The target is a carrier domain-containing protein from Actinomycetes.

Target sequence: MSVQNTFAGRVAATEIRALVTDILGVEVPGEGSFIGHGGDSFHAVVIVSRIEEQWGVEVEFLDVLNSTPDGLTETVNTALSGPAQQ

Starting nanobody, numbered sequentially along the chain: DVQLVESGGGLVQPGGSLRLSCAASGFTNDDYVMGWFRQAPGKEREFIGAILWDSGQTYYAVSEKGRFTISRDNSKNTLYLQMNSLRPEDTAVYYCASREIEALSNGGEDGRYWGQGTLVTVSS

Predicted complex (target, then binder):
Amino acid sequence: MSVQNTFAGRVAATEIRALVTDILGVEVPGEGSFIGHGGDSFHAVVIVSRIEEQWGVEVEFLDVLNSTPDGLTETVNTALSGPAQQ
Amino acid sequence: DVQLVESGGGLVQPGGSLRLSCAASGFTNDDYVMGWFRQAPGKEREFIGAILWDSGQTYYAVSEKGRFTISRDNSKNTLYLQMNSLRPEDTAVYYCASREIEALSNGGEDGRYWGQGTLVTVSS
């Protein structure tokens, strides 16, 4: 793609788990807590940044820090439903 | 060697404002996240907010709700924290911290640096 940031569909949970795994350096299962797998504030900041870059949605820093990959997937997809068809 | 030096702390009255600075040196590239933390006596260190150094984009903990603003001067390698409407509960040692983004996946303290802290006291 020549432009990252605009996405008009749904994001699969596997994509979010892969992103989280890449940033934390350990595999986080879909219902595994971000903090319980070593995630901290700086990890969360970078994850928020990557979500915005890849899918064009803003998520709250605390929504990442206090979440799981599957929970975060739902948050991202909820944010996408406003400007795009599901 | 990366060094972070905070300054600008001091005594301020409730309702006042203060700007903290974090002078950074020793970075070899712009691939860092930098941020502010604080620790009040007897409490755990609390995240305030951060900036991605390359893009300048900022992120805040929800509890700050517009009283604190993070900014930078890229030409001086300096991070700022502007604090407005200060309250006695803002009394804490304020720390600047950084982390190399490529080191995030390595765990532990790899690529992480801390300043020594600057004390902010909010009291009448």

All structures and effects on binding described here are computed rather than measured.

Take V33Y, in the binder's CDR1, where the valine rests against the target's F42. Is it fair to say that this mutant outperforms the starting design, our template? No, it is predicted to bind far more weakly. The mutant cannot be placed on the target with any confidence, so there are no new contacts to read. A tyrosine ring may simply need more room than there is beside F42.

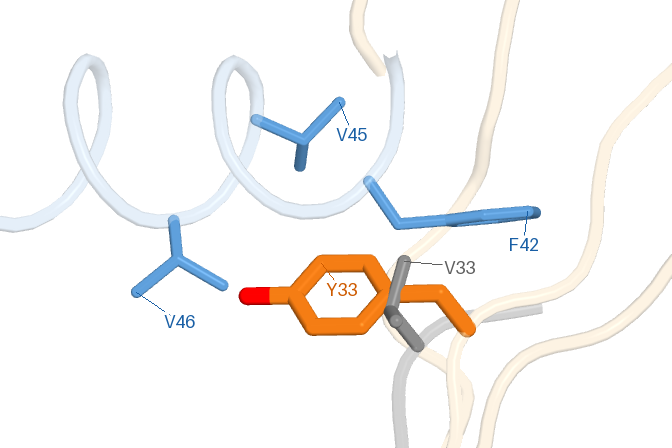
V33Y is shown with target residues F42, V45 and V46, the old side chain in gray, the new one in orange and the target's residues in blue. In every panel, a dashed line is a polar contact in that particular model; the text goes by what most predictions agree on, which may be fewer bonds.

S98, in the binder's CDR3, only grazes the target's F42. If the template acquires S98I, which way does binding move? Probably nowhere, as the prediction stays flat. Isoleucine grazes F42 just as serine does, so its extra hydrophobic surface seems to find little use, and the serine stays.

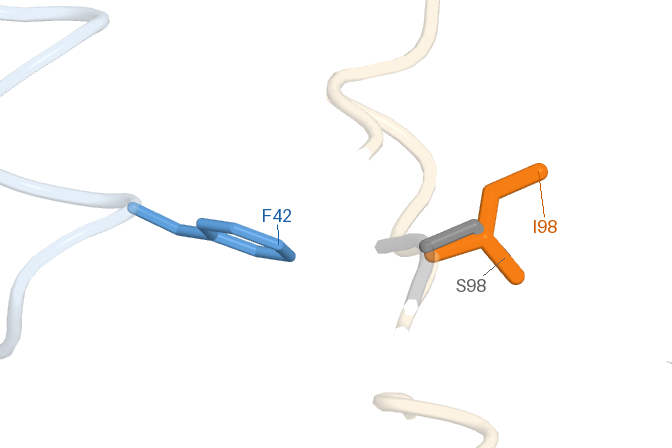
S98I is shown beside the target's F42.

A50F enlarges a CDR2 alanine that sits against the target's F42. Where does this mutant land relative to the template? Below it in predicted binding. The new ring reaches target residues S41, F42, V45 and F61, but the binder's A97 loses its contact with F42. Touching more residues need not mean fitting better, and here the ring probably disturbs the packing around F42.

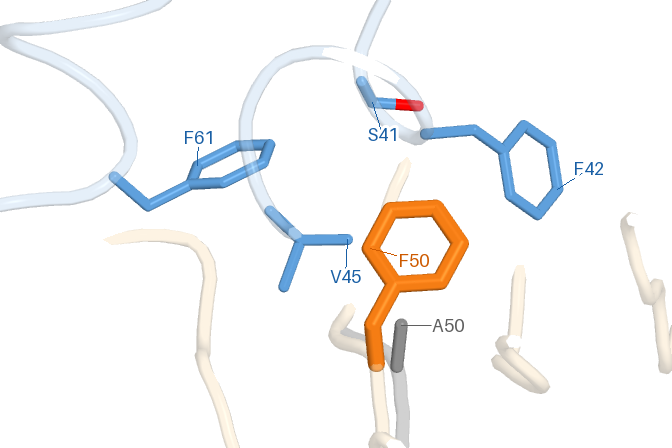
A50F is shown among target residues S41, F42, V45 and F61.

The binder's L104, in CDR3, lies against the target's F42, H43 and V46 and makes a backbone hydrogen bond to H43. How would binding shift with L104W? It is expected to weaken. Tryptophan keeps those neighbors and adds the target's I23, but the hydrogen bond is gone. Making room for the indole may pull the loop's backbone out of position.

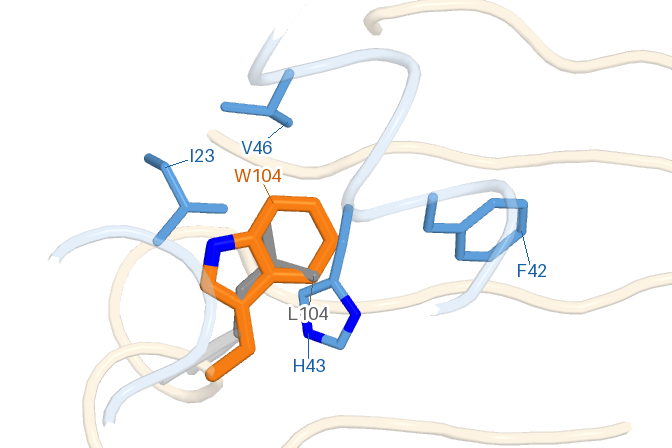
L104W appears with the target's I23, F42, H43 and V46.

M34W replaces a CDR1 methionine that hardly reaches the target's F42. Can we say that this mutant beats the template? No, the two are predicted to be on par. Tryptophan has the same marginal contact with F42, which suggests that this side chain has little part in the interface. The template keeps its methionine.

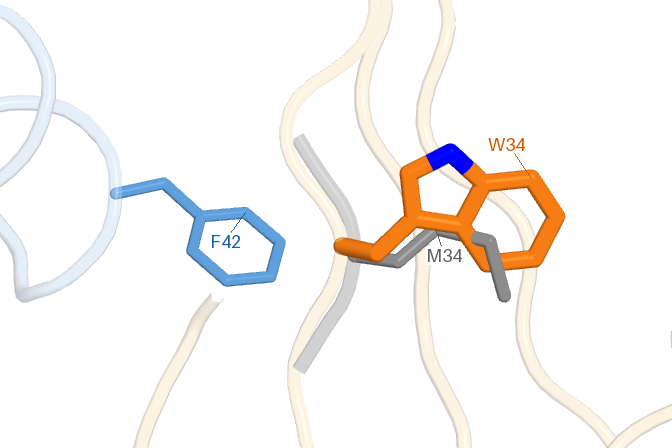
A close view shows M34W and the target's F42.

In CDR3, the backbone of S105 forms a hydrogen bond with the backbone of the target's I23. Suppose the template takes on S105N: in which direction does binding go? By the prediction, it stays about level. Asparagine loses the bond and only brushes the target's D22, I23, L24 and G25, so that bond appears to be dispensable. The substitution is not carried forward.

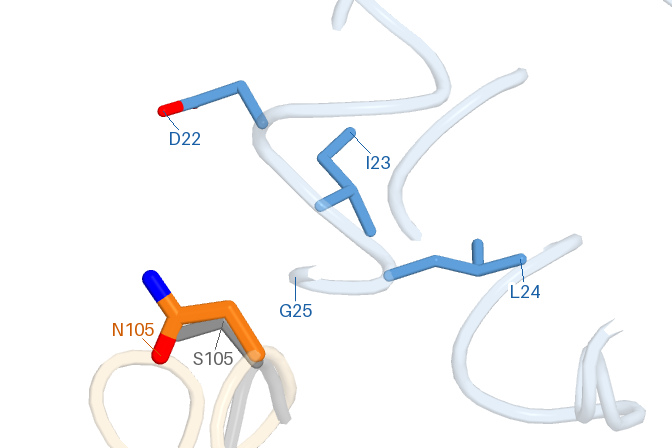
S105N is shown alongside target residues D22, I23, L24 and G25.

S105M puts a longer side chain in place of the same serine, with its backbone bond to the target's I23. Where does this mutant stand against the template? Its predicted binding is lower. Methionine lacks the bond and just skims the target's D22 and I23. Since asparagine gives up that bond at no evident cost, the likelier trouble is fitting a long, nonpolar side chain here.

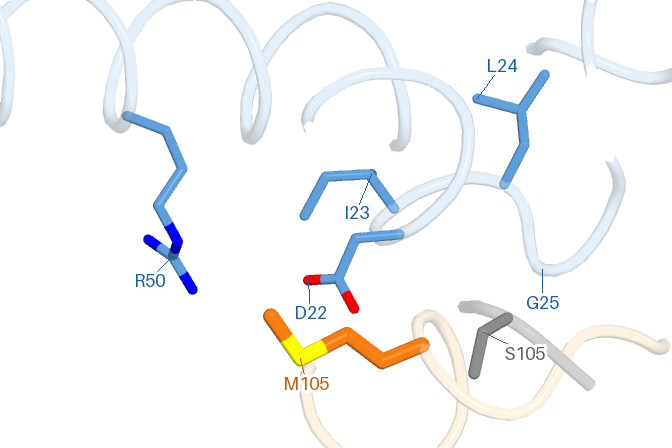
S105M is shown with the target's D22 through G25 and R50.

And how would binding respond to S105Y, which sets an aromatic ring where serine bonds to the target's I23? It is predicted to weaken sharply. Tyrosine leans on I23 without the backbone bond, and the neighboring binder residue L104 also loses its hydrogen bond to the target's H43. Bulk at this position seems to upset the adjoining stretch of CDR3.

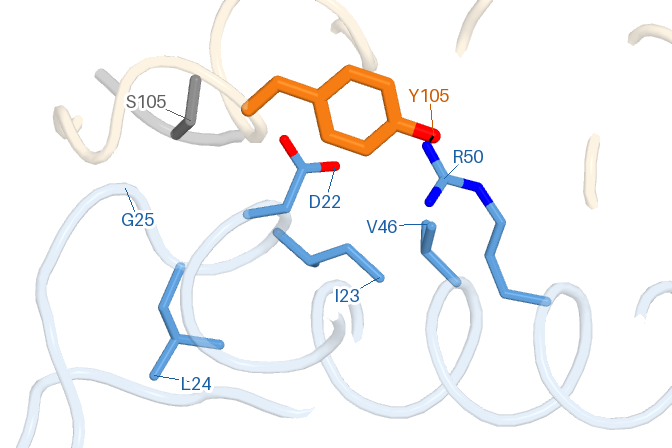
S105Y appears with target residues D22 through G25, V46 and R50.

A97M lengthens a CDR3 alanine that touches the target's F42. Is it true that this mutant does better than the template? No, it is computed to bind less well. Methionine still meets F42 and gains no other partner. The contacts alone do not explain the drop, though the space may suit only a short side chain.

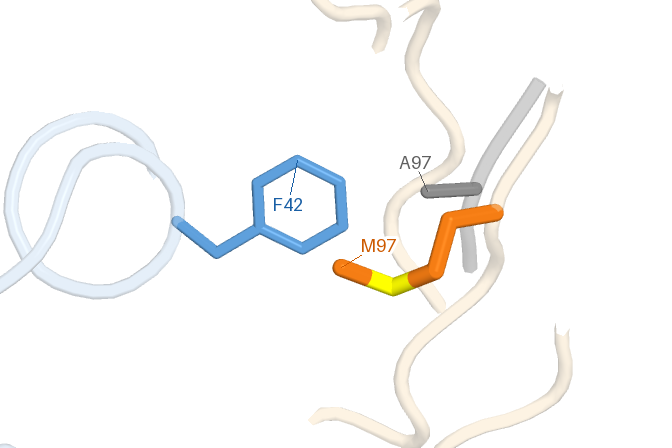
A97M is shown next to the target's F42.

S105G removes the side chain of the serine whose backbone pairs with the target's I23. If the template acquires it, where does binding head? Most likely nowhere, for the prediction is about the same. Glycine keeps the backbone bond, which needs no side chain. Serine, glycine and asparagine thus fare alike while methionine and tyrosine fall behind, which points to a limit on size. The starting design remains the template.

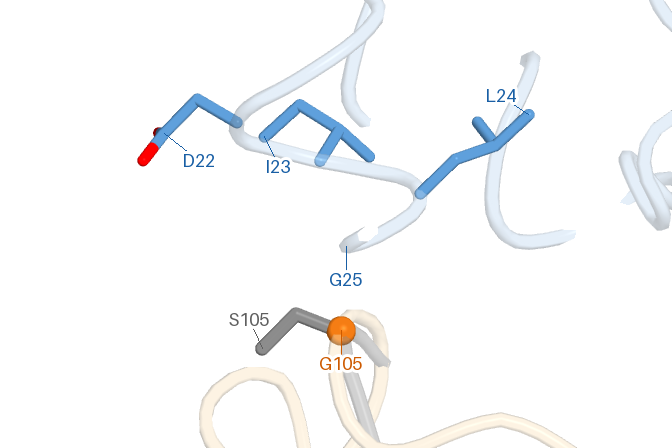
A close view shows S105G with the target's D22, I23, L24 and G25.

R112Y replaces a CDR3 arginine that forms a salt bridge with the target's D40. Where does this mutant fall relative to the template? Above it in predicted binding, so it becomes the new template. Tyrosine hydrogen bonds to D40 and also settles against the target's F42, although the binder's R99 loses touch with that ring. The gain plausibly comes from one side chain serving both neighbors, with a hydroxyl for the carboxylate and an aromatic ring for the phenylalanine.

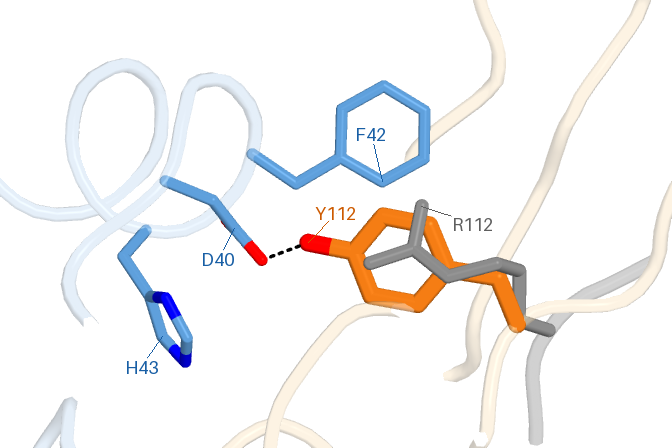
R112Y is shown with target residues D40, F42 and H43.

On this template, L104F swaps out the leucine that contacts the target's F42, H43 and V46 and has a backbone bond to H43. How would binding change? It is predicted to weaken greatly. Phenylalanine finds no stable contact with the target, and the binder's S105 loses its bond to the target's I23, though the binder's R99 returns to F42. Both aromatic substitutions at 104 do poorly, so leucine's branched shape probably fits where a flat, rigid ring does not.

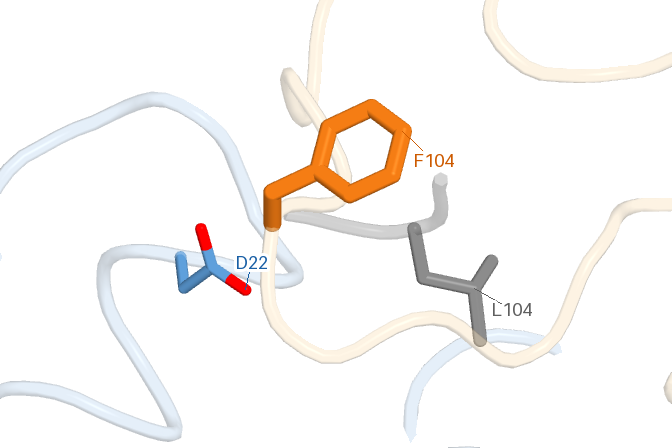
L104F is shown with the target's D22, the old binder overlaid on the new pose.

Q57G removes a CDR2 glutamine that has no lasting contact with the target. Would you say that this mutant outperforms the template? Yes, it is predicted to bind better, and Q57G is carried forward with R112Y. Glycine makes no lasting contact either, but the binder's framework residue F47 now reaches the target's V45. Any benefit looks indirect: glycine allows backbone angles that other residues resist, and it may let this face of the binder sit more snugly.

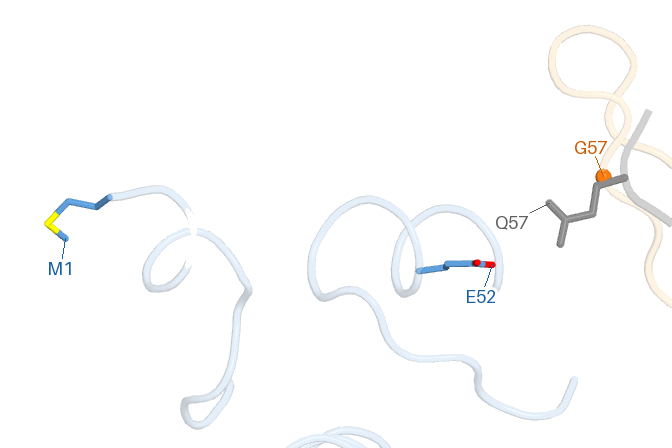
Q57G appears with target residues M1 and E52.

Imagine that the template now acquires A97W, at the alanine that lies against the target's F42. Which way does binding move? Steeply downward, according to the prediction. Tryptophan itself touches F42, but the binder's F47 and A50 both lose it. Taken with methionine, this suggests that the larger the residue at 97, the more it crowds F42 away from its other partners.

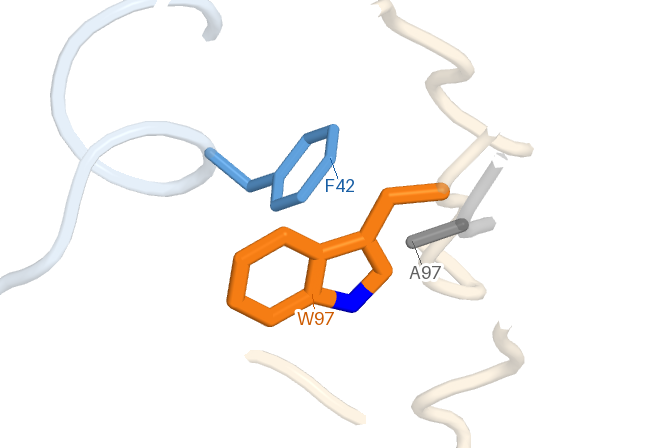
A close view shows A97W and the target's F42.

V33W changes the CDR1 valine that also rests on the target's F42. Where does this mutant rank against the template? Far below it in predicted binding. Tryptophan contacts the target's F42 and V45, but the binder shifts its pose: its F47 and A50 come away from F42, and its I101 from the target's V46. As with tyrosine, a large ring at 33 seems incompatible with the original fit.

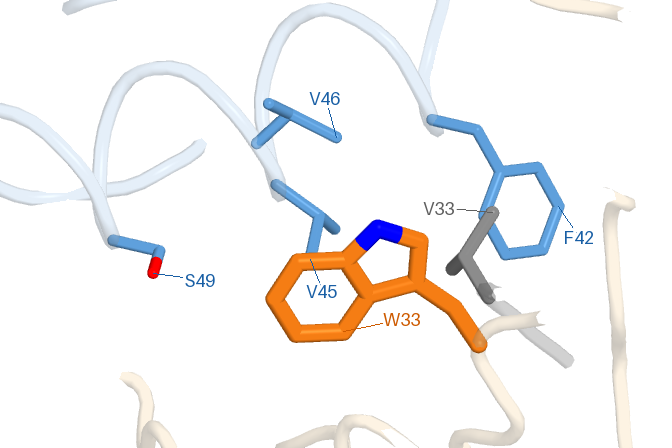
V33W is shown among the target's F42, V45, V46 and S49.

Y59V shrinks a CDR2 tyrosine that lies along V45, V48 and S49 of a target helix. How would binding shift with this substitution? It is expected to strengthen, and the mutant becomes the template. Valine keeps V45 and V48, gives up S49 and picks up the target's F61. Elsewhere, binder residues F37, A50 and L52 gain contacts with the target's S41, V45 and S49, respectively. The compact side chain probably lets the helix lie closer against the binder.

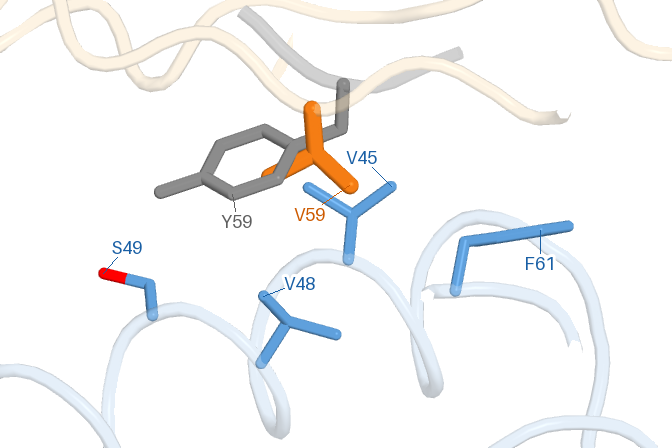
Y59V is shown with target residues V45, V48, S49 and F61.

The best design of the series is therefore Q57G/Y59V/R112Y, which is predicted to bind far better than the start.

Its sequence: DVQLVESGGGLVQPGGSLRLSCAASGFTNDDYVMGWFRQAPGKEREFIGAILWDSGGTVYAVSEKGRFTISRDNSKNTLYLQMNSLRPEDTAVYYCASREIEALSNGGEDGYYWGQGTLVTVSS

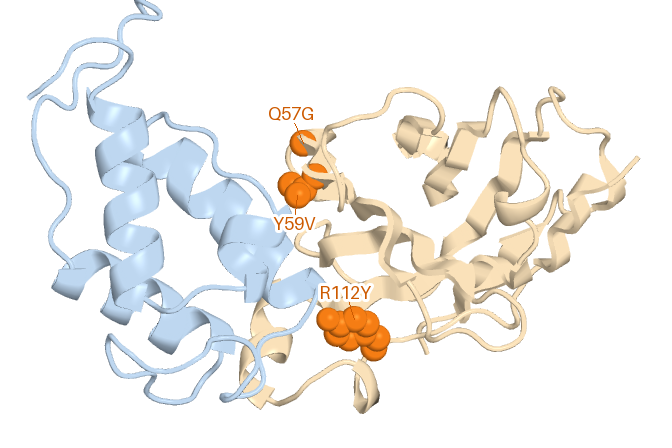
The whole final complex is shown with the target in pale blue, the binder in pale orange and the side chains that differ from the start as orange spheres.

So what does this target want from a binder? Above all, the predictions favor a close-fitting pocket for its F42, lined in the best design by the binder's V33, F37, F47, A50, A97, R99, L104 and Y112. Among the residues tried, they favor valine at 33, alanine at 50 and 97, and leucine at 104, with its backbone bond to the target's H43. At 112 they prefer tyrosine to arginine, apparently because it can both hydrogen bond to the target's D40 and cover F42.

Beside that pocket, the target's V45, V46, V48 and F61 offer a hydrophobic surface, met by the binder's F47, A50, L52, V59, A61 and I101. Here the predictions favor a compact aliphatic residue at 59, with glycine nearby at 57. Hydrogen bonds from the binder's S63 to the target's E60, and through the backbone between the binder's E109 and the target's D40, complete the modelled interface, though no mutant tests them.

What the predictions disfavor is added bulk where the fit already seems close: aromatic rings at binder positions 33, 50 and 104, and long or large side chains at 97 and 105. Enlarging 34 or 98 brings no predicted gain.